Tuning a nanobody against a Chloroflexota ester cyclase

This site offers a binder plenty of methionine, leucine, isoleucine and proline, much of it on loops. The chemical problem is to cover an uneven, greasy surface while still satisfying the exposed backbone groups running through it. The structures and effects described here are all computed, with no binding measurements behind them.

Target ester cyclase: MSVEQNKTIVRRYLEEAVSKGSMSAIETYVSRDIVFTSPYTPQPINGIEGFKQMIGMLHTAFPDLKIHEEDALCEGNTVATRWFATGTHQGDFMGHKPSGRHFKISGQSIYRIKDGKIVEGWVNDDSLGMLQQLGIIPMSS

Starting nanobody: EVQLVESGGGLVQAGESLRLSCAASGSISDFFLQGWYRQPPGKQREGVAAINWQHRELYAESVKGRFAISKANAKNTVYLQMNSLRPEDTAVYYCKVQTLFGAYWGQGTQVTVSS

This is the structural model for those sequences.
Amino acid sequence: MSVEQNKTIVRRYLEEAVSKGSMSAIETYVSRDIVFTSPYTPQPINGIEGFKQMIGMLHTAFPDLKIHEEDALCEGNTVATRWFATGTHQGDFMGHKPSGRHFKISGQSIYRIKDGKIVEGWVNDDSLGMLQQLGIIPMSS
Amino acid sequence: EVQLVESGGGLVQAGESLRLSCAASGSISDFFLQGWYRQPPGKQREGVAAINWQHRELYAESVKGRFAISKANAKNTVYLQMNSLRPEDTAVYYCKVQTLFGAYWGQGTQVTVSS
């Protein structure tokens, strides 16, 4: 796979699988054996079914969730991306009733691509800042 | 289901210290965020301190510099070190665990600070 093809896979994944919450896009761009690490789950998510559950939970809470890709770099089969995410708290999130509040947080991800699919993903973002913006955490650093 | 048991509360004089402990069922490395809340007499429950699984620490403004949160994953325990206690710190202190799926609370432990 070319550098440009790998970056396109990640861009499509962010647009269709994550921002739109399309289950068919997840099947297209995500490996059945995905290992996915994020600040919201201390243990990795293993397998595409757990990944789909996470996306579904995010879209229940934030129907307008959108990932805004800022930069992408690629070397071999590894893509690094810088982005920000926005959404409105309109459904249950982590056991908290919808607040109607908006969030905007920055994040970065690294993805490994194999056979046109994401097989590993590492996300870091401002998860605590998100919870503060939503009013779930009243404390600060 | 997560169960939390607080301990270490008591009666102390202003200026003294106490250390609260919260023992959790299950590994505390599996939790997104752990924290301490308190309910002063006749008031609503308020946040005190929190620590996430990446060891980021958060504090209420009223306790910054006096209280310190920490955790020992091997003991499944979260601690709140409370120094320079004031009468306004008198409250029932509750441990909280936040997971991706919900929040869990302990039973509370009384802290009373006399002048």

Numbering is sequential along each chain, with no antibody scheme applied. Mutations are always in the nanobody, and each mutant is made from and compared with the running best, initially the starting sequence.

1. With L33W, the predicted affinity of the binder for the target rises. In CDR1, L33 touches only target I137, whereas W33 spans I137 and L128, plausibly because the broad indole can cover both aliphatic side chains. Binder F32 and N52 give up L128, but Y37 gains a hydrogen bond to the target's I136 backbone, and A103 one to the M94 backbone. This mutant becomes the running best.

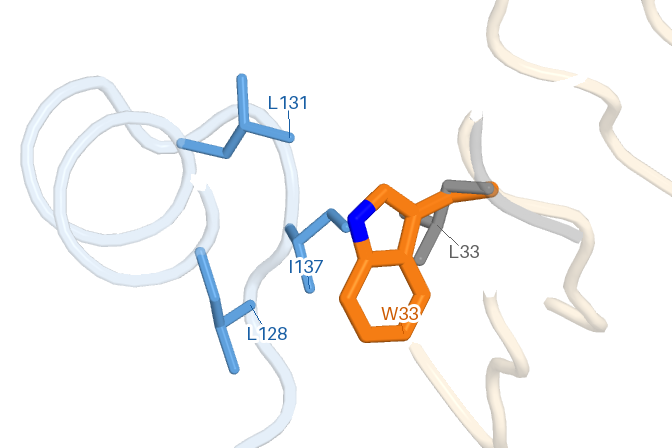
L33W beside target L128, L131 and I137, with the old side chain gray, the new one orange and target residues blue. Only one of the repeated predictions is pictured each time, with dashes for its possible hydrogen bonds; a bond that most other predictions lack is treated as absent in the text.

2. Under F32L, W33V and L100F together, the modelled interface becomes much weaker. In CDR1, L32 loses the phenylalanine's contacts with target P39, S127 and L131 while picking up P42, and V33 no longer reaches L128. In CDR3, F100 adds target M94 to M57. Shrinking neighbouring hydrophobic residues is a likely cost, but this mutant cannot apportion the blame, and none of its mutations is kept.

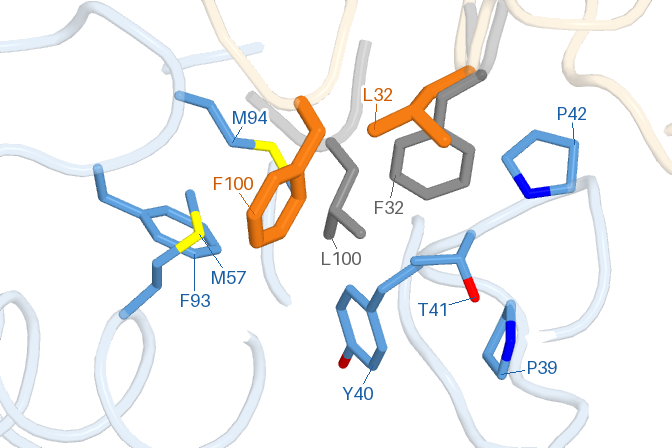
F32L and L100F with target P39, Y40, T41, P42, M57, F93 and M94.

3. The predicted consequence of W53R is weakened binding. W53, in CDR2, lies against target P39, T41 and P42 and hydrogen-bonds to the P39 backbone; arginine retains only P42. Prolines make good partners for an aromatic face, and a flexible, charged chain probably cannot reproduce that fit. Tryptophan stays.

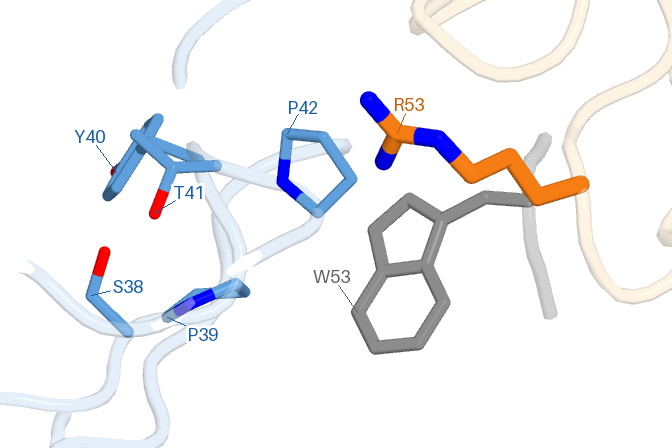
W53R alongside target S38, P39, Y40, T41 and P42.

4. With L58V, computed affinity goes up. This CDR2 residue keeps target L128, M139 and S140 and lets go of S141. Binder K64 gains a hydrogen bond to S140, while A103 loses its bond to M94. Perhaps the shorter, still nonpolar side chain lets the target's tail settle more comfortably, though the contacts alone don't establish that. V58 joins the running best.

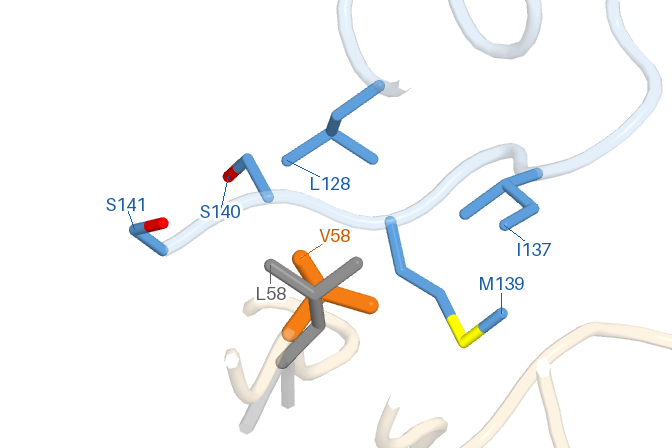
L58V with target L128, I137, M139, S140 and S141.

5. Under R56E, the interface is predicted to become far weaker. R56, in CDR2, rests against target L128, presumably through the nonpolar part of its long side chain. The glutamate mutant yields no reliable bound arrangement, so there are no new contacts to read. Lost reach or reversed charge could be responsible, and arginine is retained.

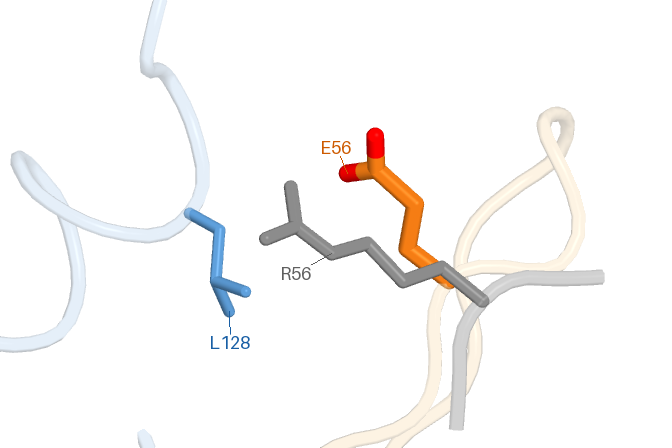
R56E near target L128.

6. The expected consequence of L100Q is severely weakened binding. Binder L100 sits against target M57, but glutamine loses that contact and merely grazes T41 and M94. The residues are similar in size, which suggests that a polar amide is a poor match for these methionine-rich surroundings. The mutation is dropped.

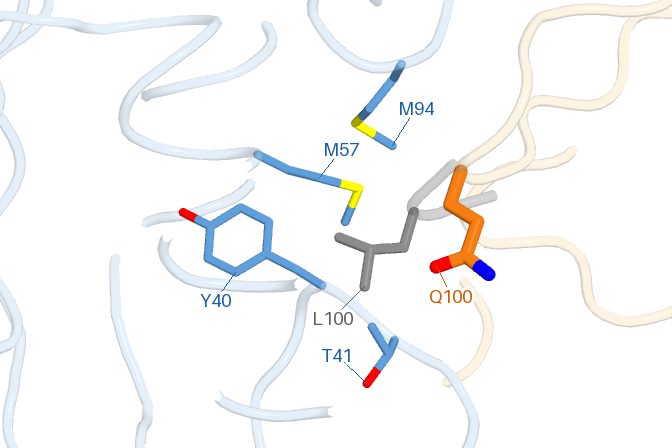
L100Q among target Y40, T41, M57 and M94.

7. With A50V, predicted affinity falls sharply. A50, in CDR2, only brushes target M139, and valine makes a real contact with I137. However, binder V58 loses target S140, and the backbone-to-backbone hydrogen bond between binder Y59 and S140 disappears. The extra bulk seems to displace the tail, costing more than the added contact is worth. Alanine stays.

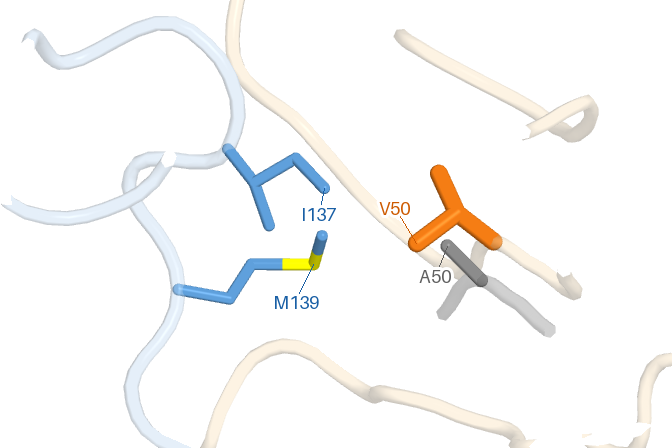
A50V next to target I137 and M139.

8. Under E57D, the modelled interface is neither appreciably stronger nor weaker. Either acid at this CDR2 position makes only glancing contact with target S141. Removing a methylene while keeping the charge apparently matters little at the periphery, and the running best keeps E57.

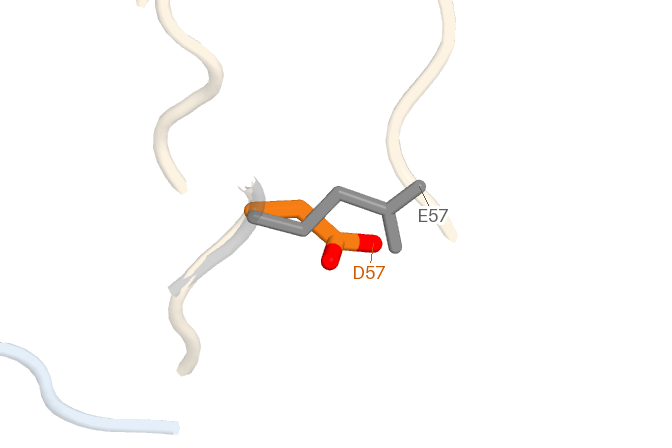
E57D, with no target residue close enough to be drawn.

9. The computed consequence of Q34V, L100F and F101Y together is strengthened binding. Where binder L100 touches target M57, F100 now nestles among target Y40, T41, M54, M57, L58 and M94. Binder Y101 keeps its predecessor's contact with M57, and position 34 has no stable target contact before or after. The ring filling a hydrophobic pocket is the tempting explanation, but it is not isolated here, and the same ring reached much less of the target in mutant 2. All three mutations enter the running best.

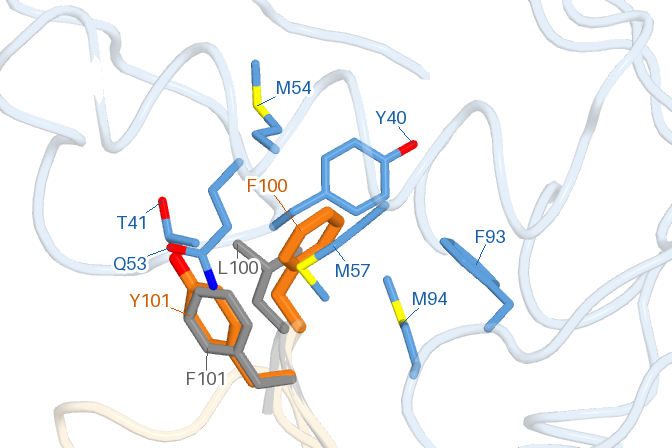
L100F and F101Y with target Y40, T41, Q53, M54, M57, F93 and M94.

10. With V58S, affinity is expected to drop steeply. Serine makes hydrogen bonds to target Q132 and the P138 backbone but gives up valine's contacts with L128, M139 and S140. Such bonds must compete with water, and they apparently fail to repay the lost nonpolar cover. Since leucine and valine both serve, the position seems to need a hydrophobe, and V58 remains.

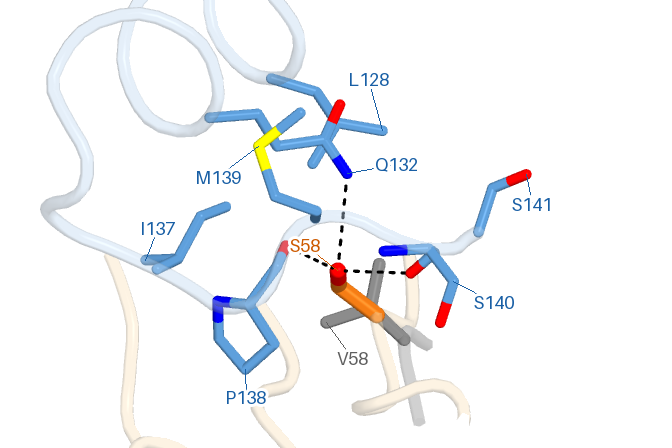
V58S with target L128, Q132, I137, P138, M139, S140 and S141.

11. Under F100V, the predicted interface becomes much weaker. Valine holds on to target Y40 and M94 but loses T41 and the helical residues M54, M57 and L58. Binder F32 also loses target P39, and binder K96 its hydrogen bond to target H96. This single mutation suggests that being nonpolar is insufficient here, and that the side chain must also reach the helix. F100 is retained.

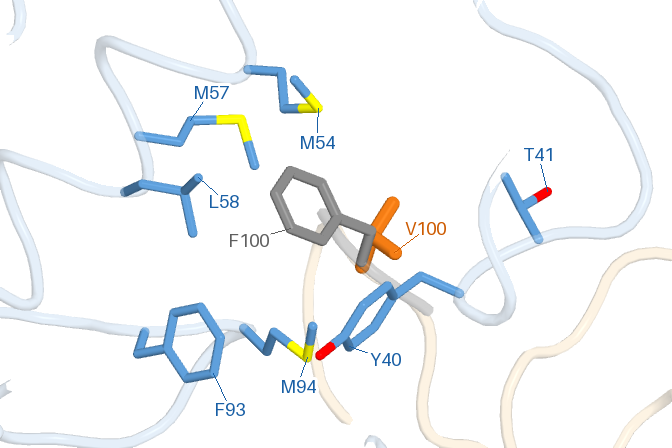
F100V among target Y40, T41, M54, M57, L58, F93 and M94.

12. The modelled consequence of D30E, W33V and F100L together is greatly weakened binding. V33 only skims target L128, L131 and I137, and L100 does the same with Y40, M57 and M94. E30, in CDR1, stays marginal near target P42. Binder E61 and K96 form new hydrogen bonds, but V58 loses target M139 and S140. Removing both aromatic rings probably explains the loss, although their shares cannot be separated. The running best is unchanged.

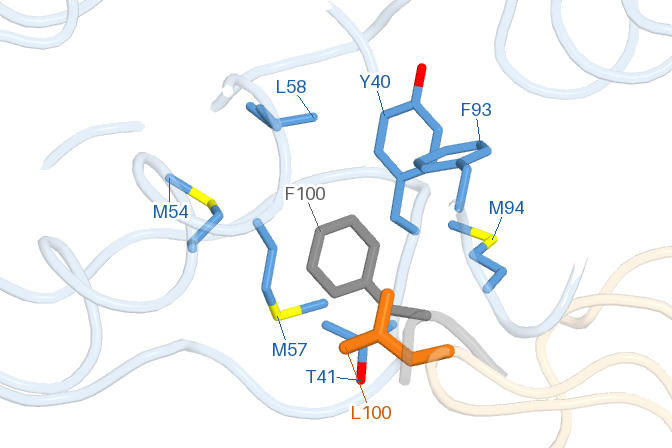
F100L among target Y40, T41, M54, M57, L58, F93 and M94.

13. With W33K, computed affinity falls a long way. Tryptophan bridges target L128 and I137, whereas the lysine mutant cannot be placed on the target with any confidence. A likely reason is that it trades a broad nonpolar face for a charge that is costly to bury. W33 stays.

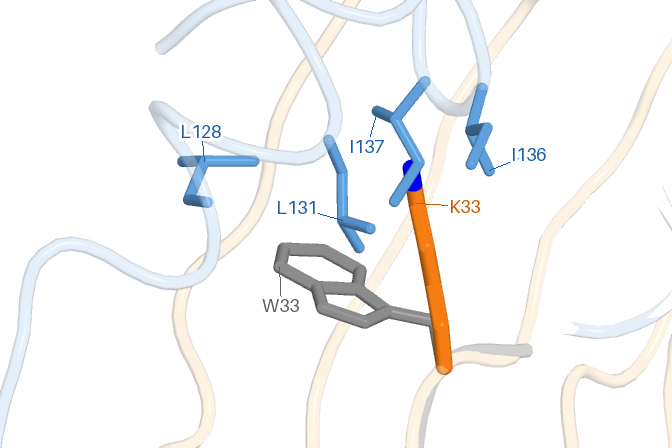
W33K laid onto the earlier design's pose, with target L128, L131, I136 and I137.

14. Under D30E alone, the predicted interface keeps about the same strength. Both acids sit at the fringe, in faint contact with target P42 and Q43. That points to the other mutations as the source of the loss in mutant 12. D30 is kept.

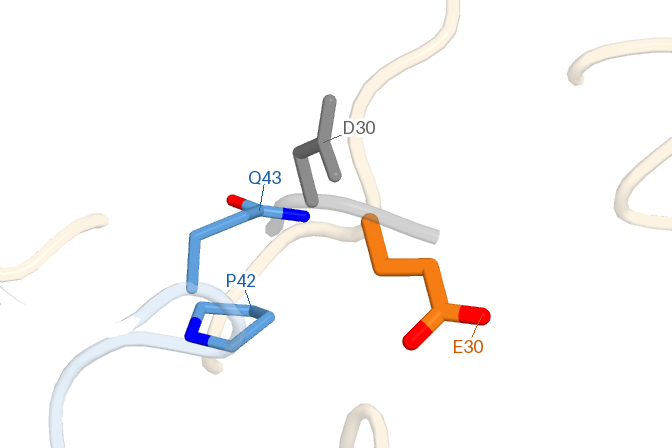
D30E near target P42 and Q43.

15. The expected consequence of F32L alone is weakened binding. Binder F32 touches target P39, Y40, M94, S127 and L131, while leucine manages only Y40 and P42. The ring appears to tie together separate stretches of the target that leucine cannot span. The loss is milder than in mutant 2, hinting that W33V also hurt there, though the backgrounds differ. F32 is retained.

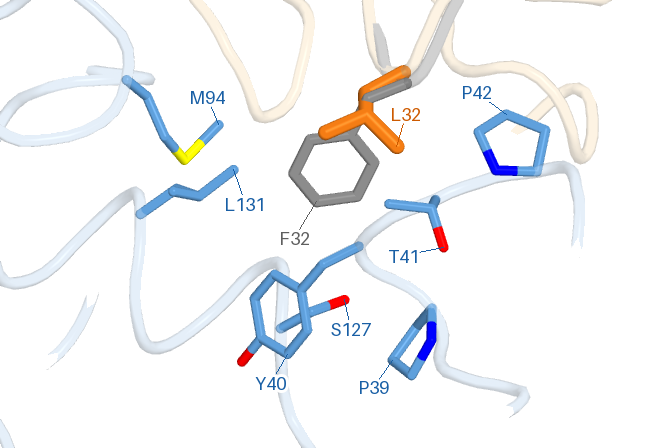
F32L with target P39, Y40, T41, P42, M94, S127 and L131.

The best design overall is mutant 9, carrying L33W, Q34V, L58V, L100F and F101Y. It is predicted to bind far better than the starting nanobody, and its interface is modelled with confidence.

Final nanobody: EVQLVESGGGLVQAGESLRLSCAASGSISDFFWVGWYRQPPGKQREGVAAINWQHREVYAESVKGRFAISKANAKNTVYLQMNSLRPEDTAVYYCKVQTFYGAYWGQGTQVTVSS

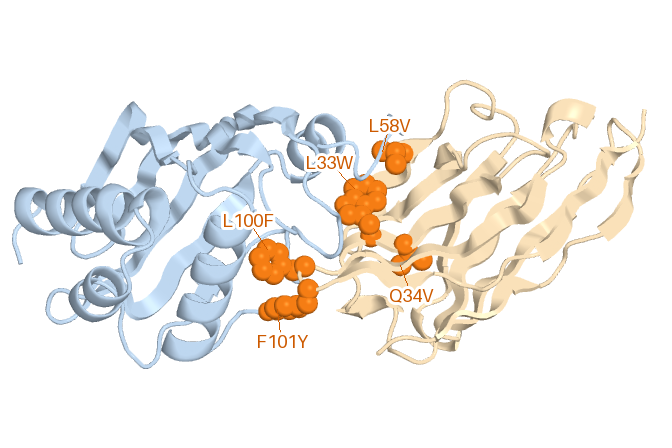
The final complex, with the target pale blue, the binder pale orange and side chains that differ from the start as orange spheres.

For this target, the predictions favor large aromatic side chains at the main hydrophobic contacts. Binder F100 fills the space between target Y40, M94 and the helix bearing M54, M57 and L58. Binder F32 links the target's P39 loop to L131, W33 covers L128 and I137, and W53 lies against P39 and P42.

Near the target's tail, they favor a compact hydrophobe at binder position 58, alanine at 50 and arginine at 56. In the final model, binder Y37, Y59 and K64 hydrogen-bond to that tail, while K96 and Q98 engage target H96. Swapping one acid for the other at binder positions 30 and 57 makes little predicted difference. The changes to avoid are shrinking the aromatics, putting polar or charged groups on the hydrophobic patches, reversing the charge at 56 and adding bulk at 50, even when the swap brings a new contact or hydrogen bond.